A helical minibinder against a Bacteroidota thioredoxin-like protein

The surface that this binder covers, on a thioredoxin-like protein from Bacteroidota, is built mostly from helices. A small hydrophobic patch lies among lysines and arginines, with a polar helix alongside. The binder is a chain of 94 residues folded into three helices.

Target sequence: MIYSDYQQLFDQILSSPPVDDPYTDPTYWQYTKLNQVRMKRWDKQLILPKELAEAIKSLTSPQHWMIITEPWCGDAAHIIPFLIRLAALNELITYAIQLRDRPPFLINSYLTKGSKSIPKLVVRDQNGSDVFCWGPRPKAAQLLVDHLKASGLGQDDLSTALQQWYNQDKGVSMCQELLTYY

Starting binder sequence: MTPEEYQQAKDRFDELDIEILRHIQRLNRVYQQKKAVPPGSRESRAAAAEMAQILAEKDALLAEFLEVLIAILSDDGSPEGVEEVRAIGRIFNQ

The two are predicted to dock like this:
Amino acid sequence: MIYSDYQQLFDQILSSPPVDDPYTDPTYWQYTKLNQVRMKRWDKQLILPKELAEAIKSLTSPQHWMIITEPWCGDAAHIIPFLIRLAALNELITYAIQLRDRPPFLINSYLTKGSKSIPKLVVRDQNGSDVFCWGPRPKAAQLLVDHLKASGLGQDDLSTALQQWYNQDKGVSMCQELLTYY
Amino acid sequence: MTPEEYQQAKDRFDELDIEILRHIQRLNRVYQQKKAVPPGSRESRAAAAEMAQILAEKDALLAEFLEVLIAILSDDGSPEGVEEVRAIGRIFNQ
Repeated sequence: MIYSDYQQLFDQILSSPPVDDPYTDPTYWQYTKLNQVRMKRWDKQLILPKELAEAIKSLTSPQHWMIITEPWCGDAAHIIPFLIRLAALNELITYAIQLRDRPPFLINSYLTKGSKSIPKLVVRDQNGSDVFCWGPRPKAAQLLVDHLKASGLGQDDLSTALQQWYNQDKGVSMCQELLTYY
Repeated sequence: MTPEEYQQAKDRFDELDIEILRHIQRLNRVYQQKKAVPPGSRESRAAAAEMAQILAEKDALLAEFLEVLIAILSDDGSPEGVEEVRAIGRIFNQ
């Protein structure tokens, strides 16, 4: 699906009585609602680093960006808007958003230390071969989470610290990492 | 608004984001407790009442969250963005 379809999926989940898992769980529904507002903020306020923007604009060979996500994923709310804005900079870049838990279950080929961790970016060339993969988090975010977990913080406090980190980082770390592939 | 007021609105947005997240985390803890007891029990009804209270507090925070976002978007001169956020608010208030 394209980004407008993904945004409409949020509207469909949030406007209807939840009938499908995981949205029958009220906490997944509430995370999806929070993520919709987070994404609206980034759709308006995100800033792409000039070096990455110029590298993407200078691409001369086609790329296809496969983006694996779910509406309830908090990391994804801070990442997907940036990926979409970057893809829009060059007509040679096409993309598709896929849900982790729906066919074709592409995440099973792109596990992170054995887990179905999202979001995941898979970049393929015009022949369908993988050029690189990125995700689910910037290294700095993962180091923070690992450090705080080792210090004894519980899962709720880890999640809170991670969301504060995304709000402060503003996509800078992700874009610096992506730049290394261009 | 002034550059300082604009920065304060952005800071308030981030604060509300975290405050709403904390309410959802409380909701999850109470929901897991409710699932662990018999449906219709006294414990189940008490958990349901606590969940309703958490949601009411969260909805008040969400209303401010959307107003702060509208203020940020309005200062930027993006009427389409403002209308999108207002449409989100109308859906949730039905």

All structures and changes in binding described here come from computer prediction, not from measurement.

The binder's first helix lays Ile20, Leu21 and Ile24 over the target's Tyr31 and Leu34, and pairs its Asp14 and Asp17 with target Arg41 and Arg38, respectively. The other two helices lie mainly along the target's basic stretch from Lys33 to Lys44. Each round edits the baseline, meaning the best design so far, and only a better predicted binder replaces it.

Round 1 changes binder leucine 21 to valine and glutamate 84 to arginine. The leucine rests on target Tyr31 and Gln163, and the glutamate forms a salt bridge with target Lys40. The variant is a poorer predicted binder. The shorter valine only grazes the target, and the arginine finds no lasting partner. Looser packing, the reversed charge or both could be responsible.

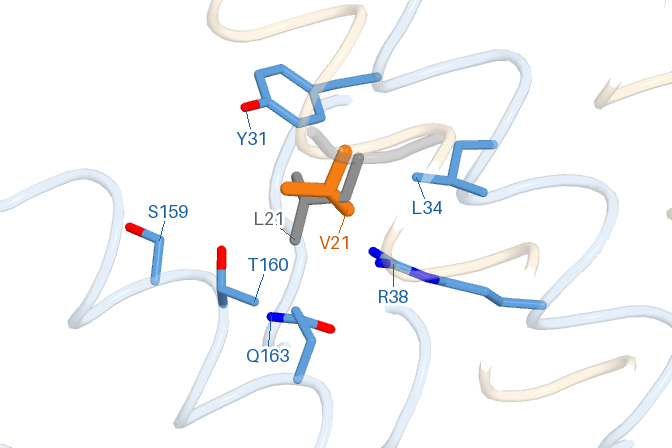
Binder leucine 21 to valine near target Tyr31, Leu34 and Gln163, with the old side chain gray, the new one orange and target residues blue. Each close-up shows one of several predicted models, with close polar atoms joined by dashes; the text follows the consensus of the predictions, so the two can differ.

Round 2 changes binder leucine 62, which lies against target Lys33, to arginine. Predicted binding is about the same. The arginine still touches Lys33, now bringing two positive charges close together. Its long aliphatic stem probably stands in for the leucine.

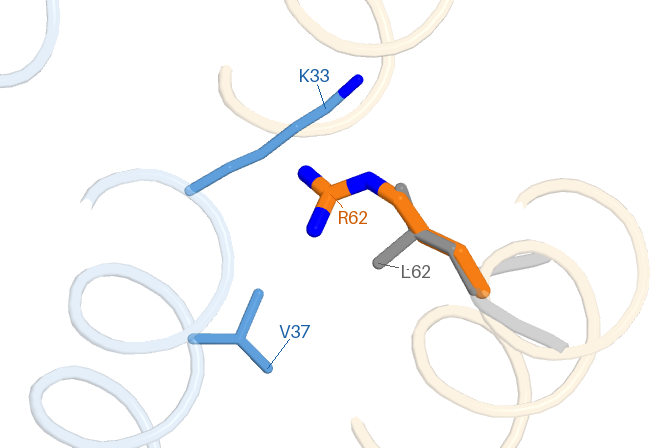
Binder leucine 62 to arginine, beside target Lys33 and Val37.

In round 3 the edit is leucine 66 to glutamate, at a binder position touching target Val37. The result is a comparable predicted binder. The glutamate makes no consistent contact, and the bridge from binder Glu84 to target Lys40 also disappears, suggesting that neither interaction is essential here.

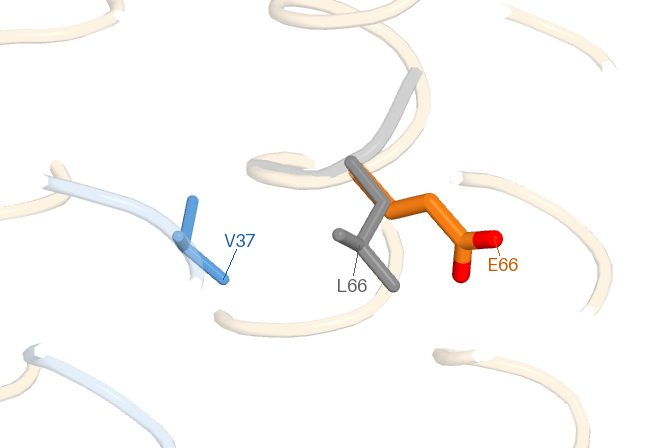
Binder leucine 66 to glutamate, with target Val37.

Round 4 takes binder glutamine 25 to threonine. The glutamine hydrogen bonds to target Thr160 and to the backbone of target Asp156. Little changes in predicted binding. Threonine gives up both bonds but stays against Asp156, while binder Leu21 gains contact with target Leu34. The bonds may be worth little because water can satisfy the same groups.

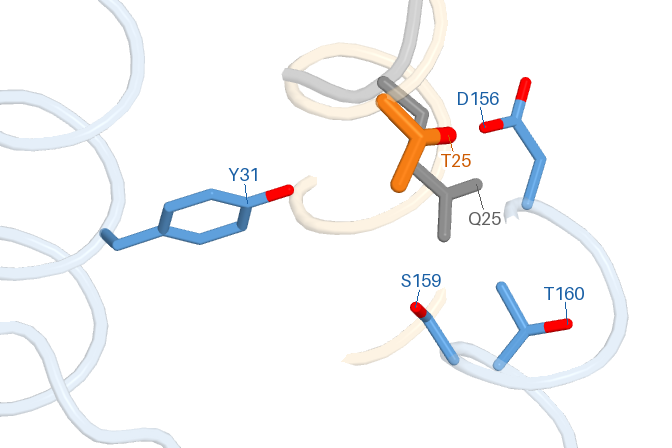
Binder glutamine 25 to threonine, near target Asp156 and Thr160.

Binder Asn28 sits against target Thr27, and round 5 changes this asparagine to serine. The variant is neither a better nor a poorer predicted binder. Serine touches the same threonine, so a smaller polar group appears sufficient.

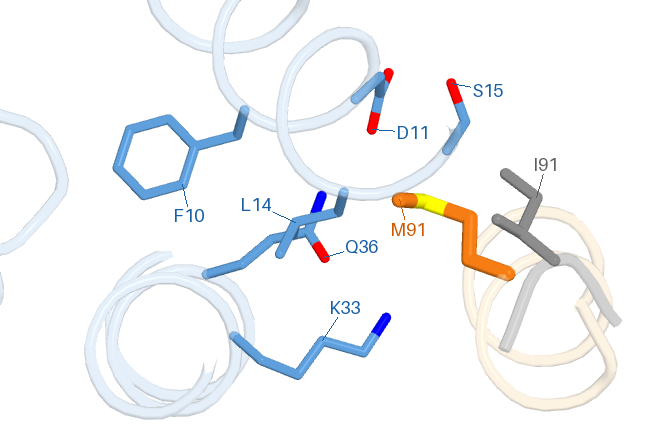
Binder asparagine 28 to serine, beside target Thr27.

Round 6 changes isoleucine 91 to methionine in the binder's third helix, where the isoleucine meets target Ser15. Predicted binding holds roughly level. Methionine lies against target Asp11 and Leu14 instead, apparently exchanging one contact patch for another of similar value.

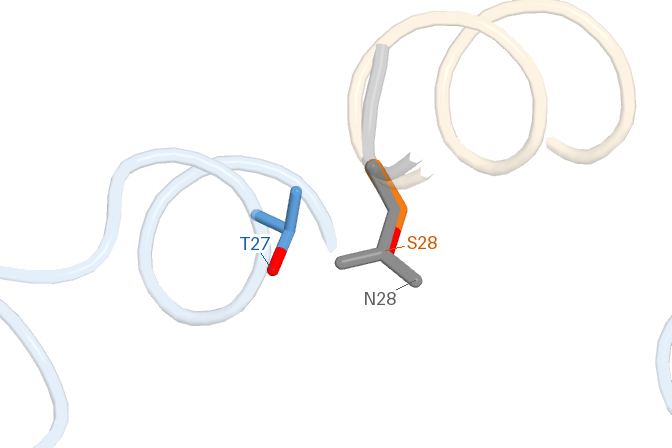
Binder isoleucine 91 to methionine, near target Asp11, Leu14 and Ser15.

Round 7 changes binder leucine 66, the neighbour of target Val37, to tyrosine. This makes a similar predicted binder. The ring keeps Val37 and reaches target Lys33, while the binder's third helix loses touch with target Gln36 and Ser15. Since glutamate is also tolerated, position 66 seems undemanding.

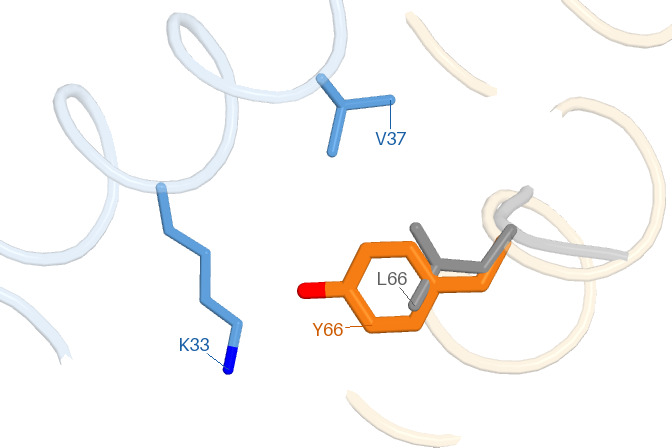
Binder leucine 66 to tyrosine, with target Lys33 and Val37.

Round 8 changes binder glutamate 84, the salt bridge partner of target Lys40, to tyrosine. The variant is a better predicted binder and becomes the baseline. Tyrosine lies against Lys40, which binder Ile88 no longer touches, and binder Ile91 gains contact with target Asp11 and Leu14. A lysine offers a hydrocarbon chain as well as a charge, and covering it with a ring may seat the third helix more favorably.

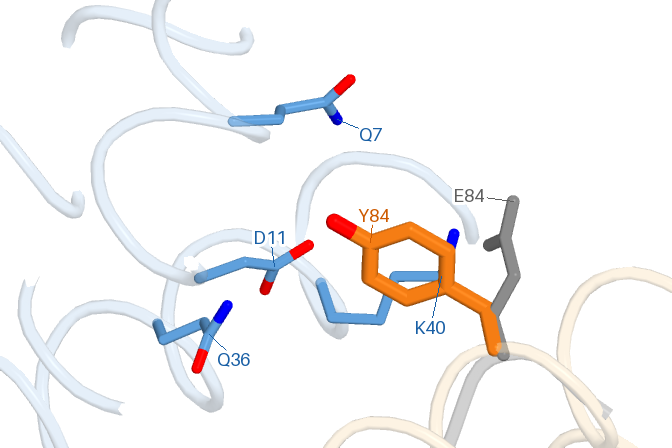
Binder glutamate 84 to tyrosine, near target Gln36 and Lys40.

Round 9 combines two binder edits, tyrosine 6 to aspartate and isoleucine 18 to histidine. In the new baseline, Tyr6 hydrogen bonds to target Gln45, and Ile18 rests on target Gln163 and Gln164. The pair yields a far poorer predicted binder. Aspartate holds no contact, histidine hydrogen bonds to Gln164, and binder Asp17 loses its bond to target Asn167. Trading nonpolar packing for a polar ring may unsettle this region, though the edit at position 6 could matter as much.

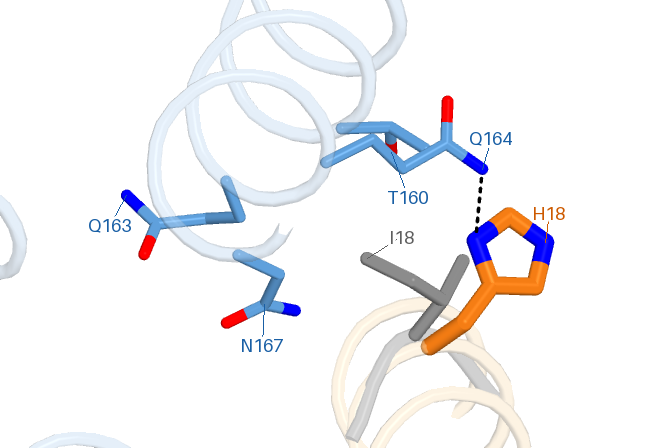
Binder isoleucine 18 to histidine, near target Gln163, Gln164 and Asn167.

Round 10 changes binder leucine 69 to tryptophan and returns tyrosine 84 to glutamate. Both old residues touch target Lys40, and the leucine also meets target Arg41. Predicted binding is essentially unchanged, so the baseline keeps Leu69 and Tyr84. Tryptophan spreads across target Lys40, Arg41, Lys44 and Gln45, while the glutamate pairs with Lys44. The broader packing may offset the loss of tyrosine, but tryptophan is not tested alone.

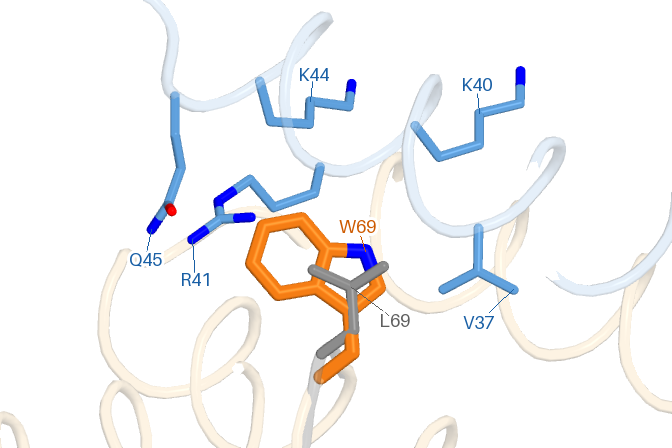
Binder leucine 69 to tryptophan, with target Lys40, Arg41, Lys44 and Gln45.

In round 11 the edit is binder isoleucine 24 to proline. The isoleucine nestles among target Thr27, Gln30, Tyr31 and Leu34. A much poorer predicted binder results. Proline retains only Gln30, the binder shifts on the target, and binder Gln25 loses its bond to the backbone of target Asp156. Proline lacks the amide hydrogen a helix needs, so it probably distorts the helix as well as filling the site less fully.

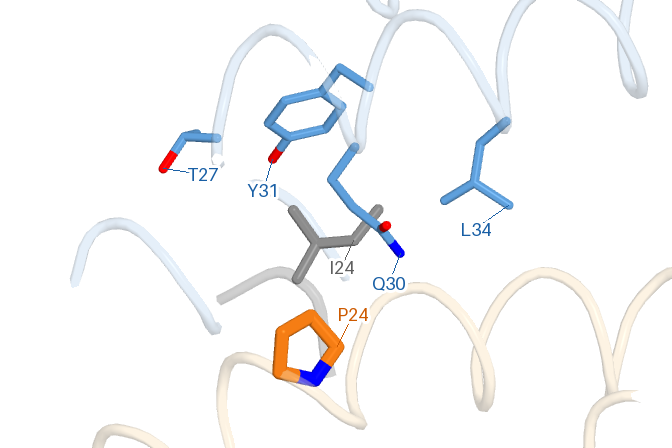
Binder isoleucine 24 to proline, among target Thr27, Gln30, Tyr31 and Leu34.

Round 12 changes binder isoleucine 72, which only brushes target Gln45, to tryptophan. The variant is a poorer predicted binder. Yet the ring lies against target Arg41 and Gln45, and binder Asp76 gains a salt bridge with target Lys44. These added contacts do not explain the decline.

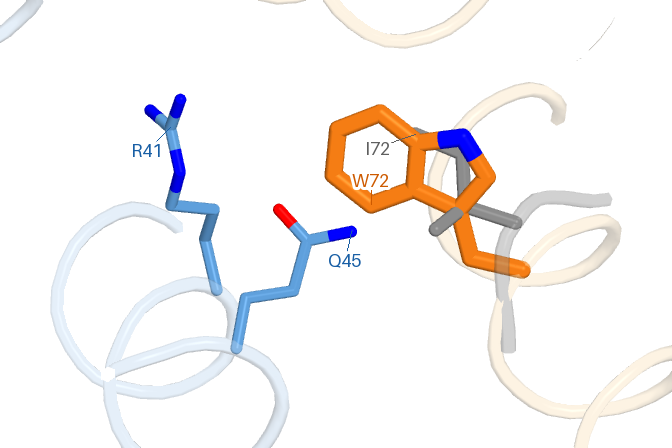
Binder isoleucine 72 to tryptophan, beside target Arg41 and Gln45.

Round 13 lengthens binder aspartate 17 to glutamate. The aspartate forms a salt bridge with target Arg38 and a hydrogen bond with target Asn167. This gives a far poorer predicted binder. Glutamate keeps both interactions and adds a bond to target Gln163, but binder Ile20, Leu66 and Leu69 lose contact with target Leu34, Val37 and Lys40, respectively. The extra methylene plausibly props the surfaces apart, preserving the polar links at the expense of packing elsewhere.

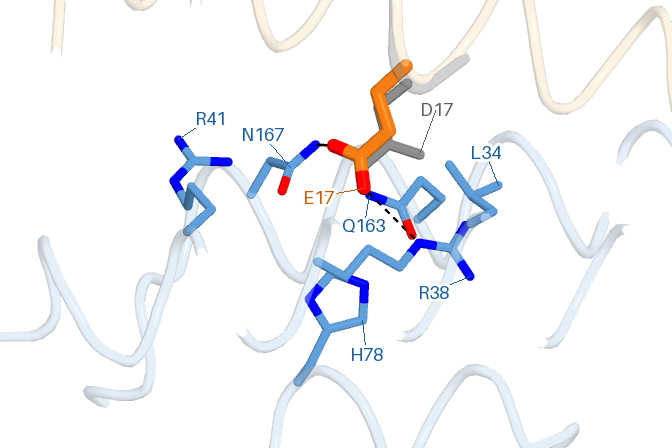
Binder aspartate 17 to glutamate, near target Arg38, Gln163 and Asn167.

Round 14 changes binder isoleucine 24 to methionine and leucine 69 to lysine. The isoleucine occupies the site around target Tyr31 and Leu34, and the leucine leans on target Lys40 and Arg41. The outcome is a much poorer predicted binder. It cannot be placed reliably on the target, so its contacts are unknown. Methionine may fit the site badly, or lysine may be repelled by its basic neighbours, and the two effects cannot be separated.

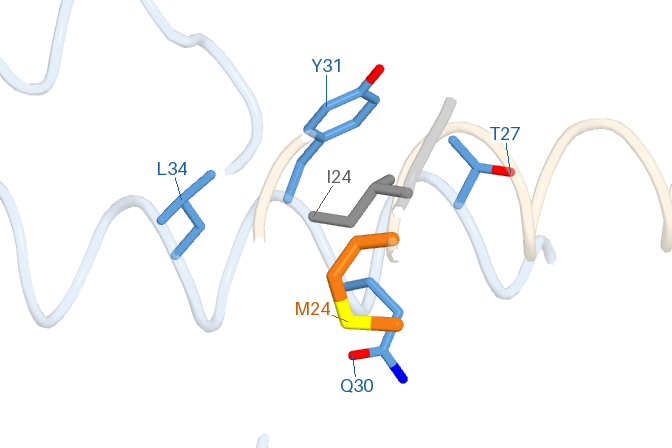
Binder isoleucine 24 to methionine, with the variant laid onto the baseline's pose, among target Thr27, Gln30, Tyr31 and Leu34.

Round 15 takes binder lysine 10 to leucine and isoleucine 72 to threonine. Both old residues just skim target Gln45. Together the edits make a poorer predicted binder. Threonine hydrogen bonds to Gln45 while binder Tyr6 ceases to, and the leucine hardly reaches the target. Binder Phe13 also trades target Val37 for Gln45. That lost hydrophobic contact may contribute, but neither edit can be singled out.

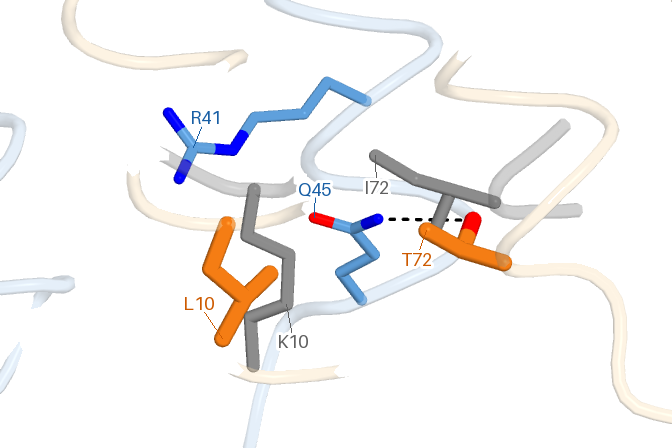
Binder lysine 10 to leucine and isoleucine 72 to threonine, with target Arg41 and Gln45.

Round 16 changes binder isoleucine 88 to leucine and isoleucine 91 to phenylalanine. The first touches target Gln36, and the second target Asp11, Leu14 and Ser15. This variant is a poorer predicted binder than the baseline. Leucine meets target Lys40 instead of Gln36, and phenylalanine keeps Asp11 and Leu14 but loses Ser15. Both positions remain hydrophobic, which points to shape at one or both as the likely cause.

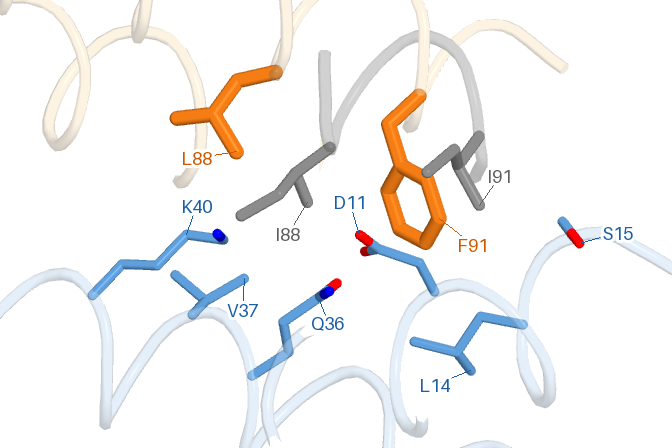
Binder isoleucine 88 to leucine and isoleucine 91 to phenylalanine, near target Asp11, Leu14, Gln36 and Lys40.

Round 17 changes binder lysine 58 to leucine and serine 78 to aspartate. The lysine lies against target Gln30 and hydrogen bonds to it, close to the like charge of target Lys33. The serine, in a loop, scarcely reaches target Lys44. The variant is a better predicted binder, and both edits enter the baseline. Leucine stays against Gln30, and aspartate forms a salt bridge with Lys44. Removing a positive charge and adding a negative one should each suit this basic surface, although their separate shares are unknown.

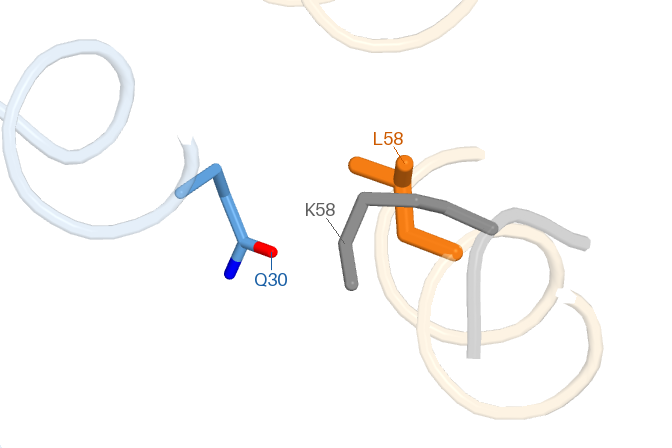
Binder lysine 58 to leucine, beside target Gln30.

The best design overall carries glutamate 84 to tyrosine, lysine 58 to leucine and serine 78 to aspartate. It is a far better predicted binder than the starting design, and its interface is modelled with confidence.

Final binder sequence: MTPEEYQQAKDRFDELDIEILRHIQRLNRVYQQKKAVPPGSRESRAAAAEMAQILAELDALLAEFLEVLIAILSDDGDPEGVEYVRAIGRIFNQ

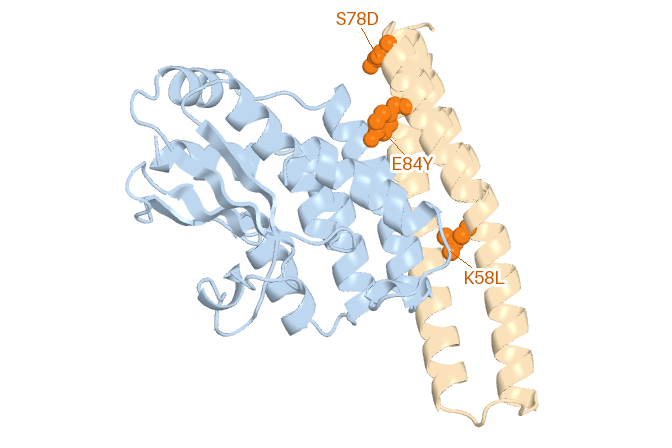
The whole final complex, with the target pale blue, the binder pale orange and the side chains that differ from the start as orange spheres.

For this target, the predictions favor a well-fitted nonpolar core with acids facing the nearby positive charges. The binder's first helix appears to carry the interface, with Leu21 and Ile24 around target Tyr31, Ile18 against the target's Gln163 and Gln164, and Asp17 paired with target Arg38. The evidence is most direct at positions 17 and 24, where single edits cause large predicted losses. Binder Phe13, Ile20 and Phe65 cover target Leu34 and Val37, and binder Asp14 pairs with target Arg41, though none of these is tested by an edit.

Along the target's lysines, the predictions favor a tyrosine at binder position 84, and a leucine at 58 together with an aspartate at 78. Binder positions 25, 28, 62 and 66 tolerate the replacements tried, and 91 accepts methionine. The edits to avoid are proline at 24, the longer acid at 17 and tryptophan at 72. Positive charges at binder positions 69 and 84 are also suspect, though they appear only in paired edits. On this surface, an added contact or hydrogen bond does not by itself make a better predicted binder, and side chain length can matter even when the charge is kept.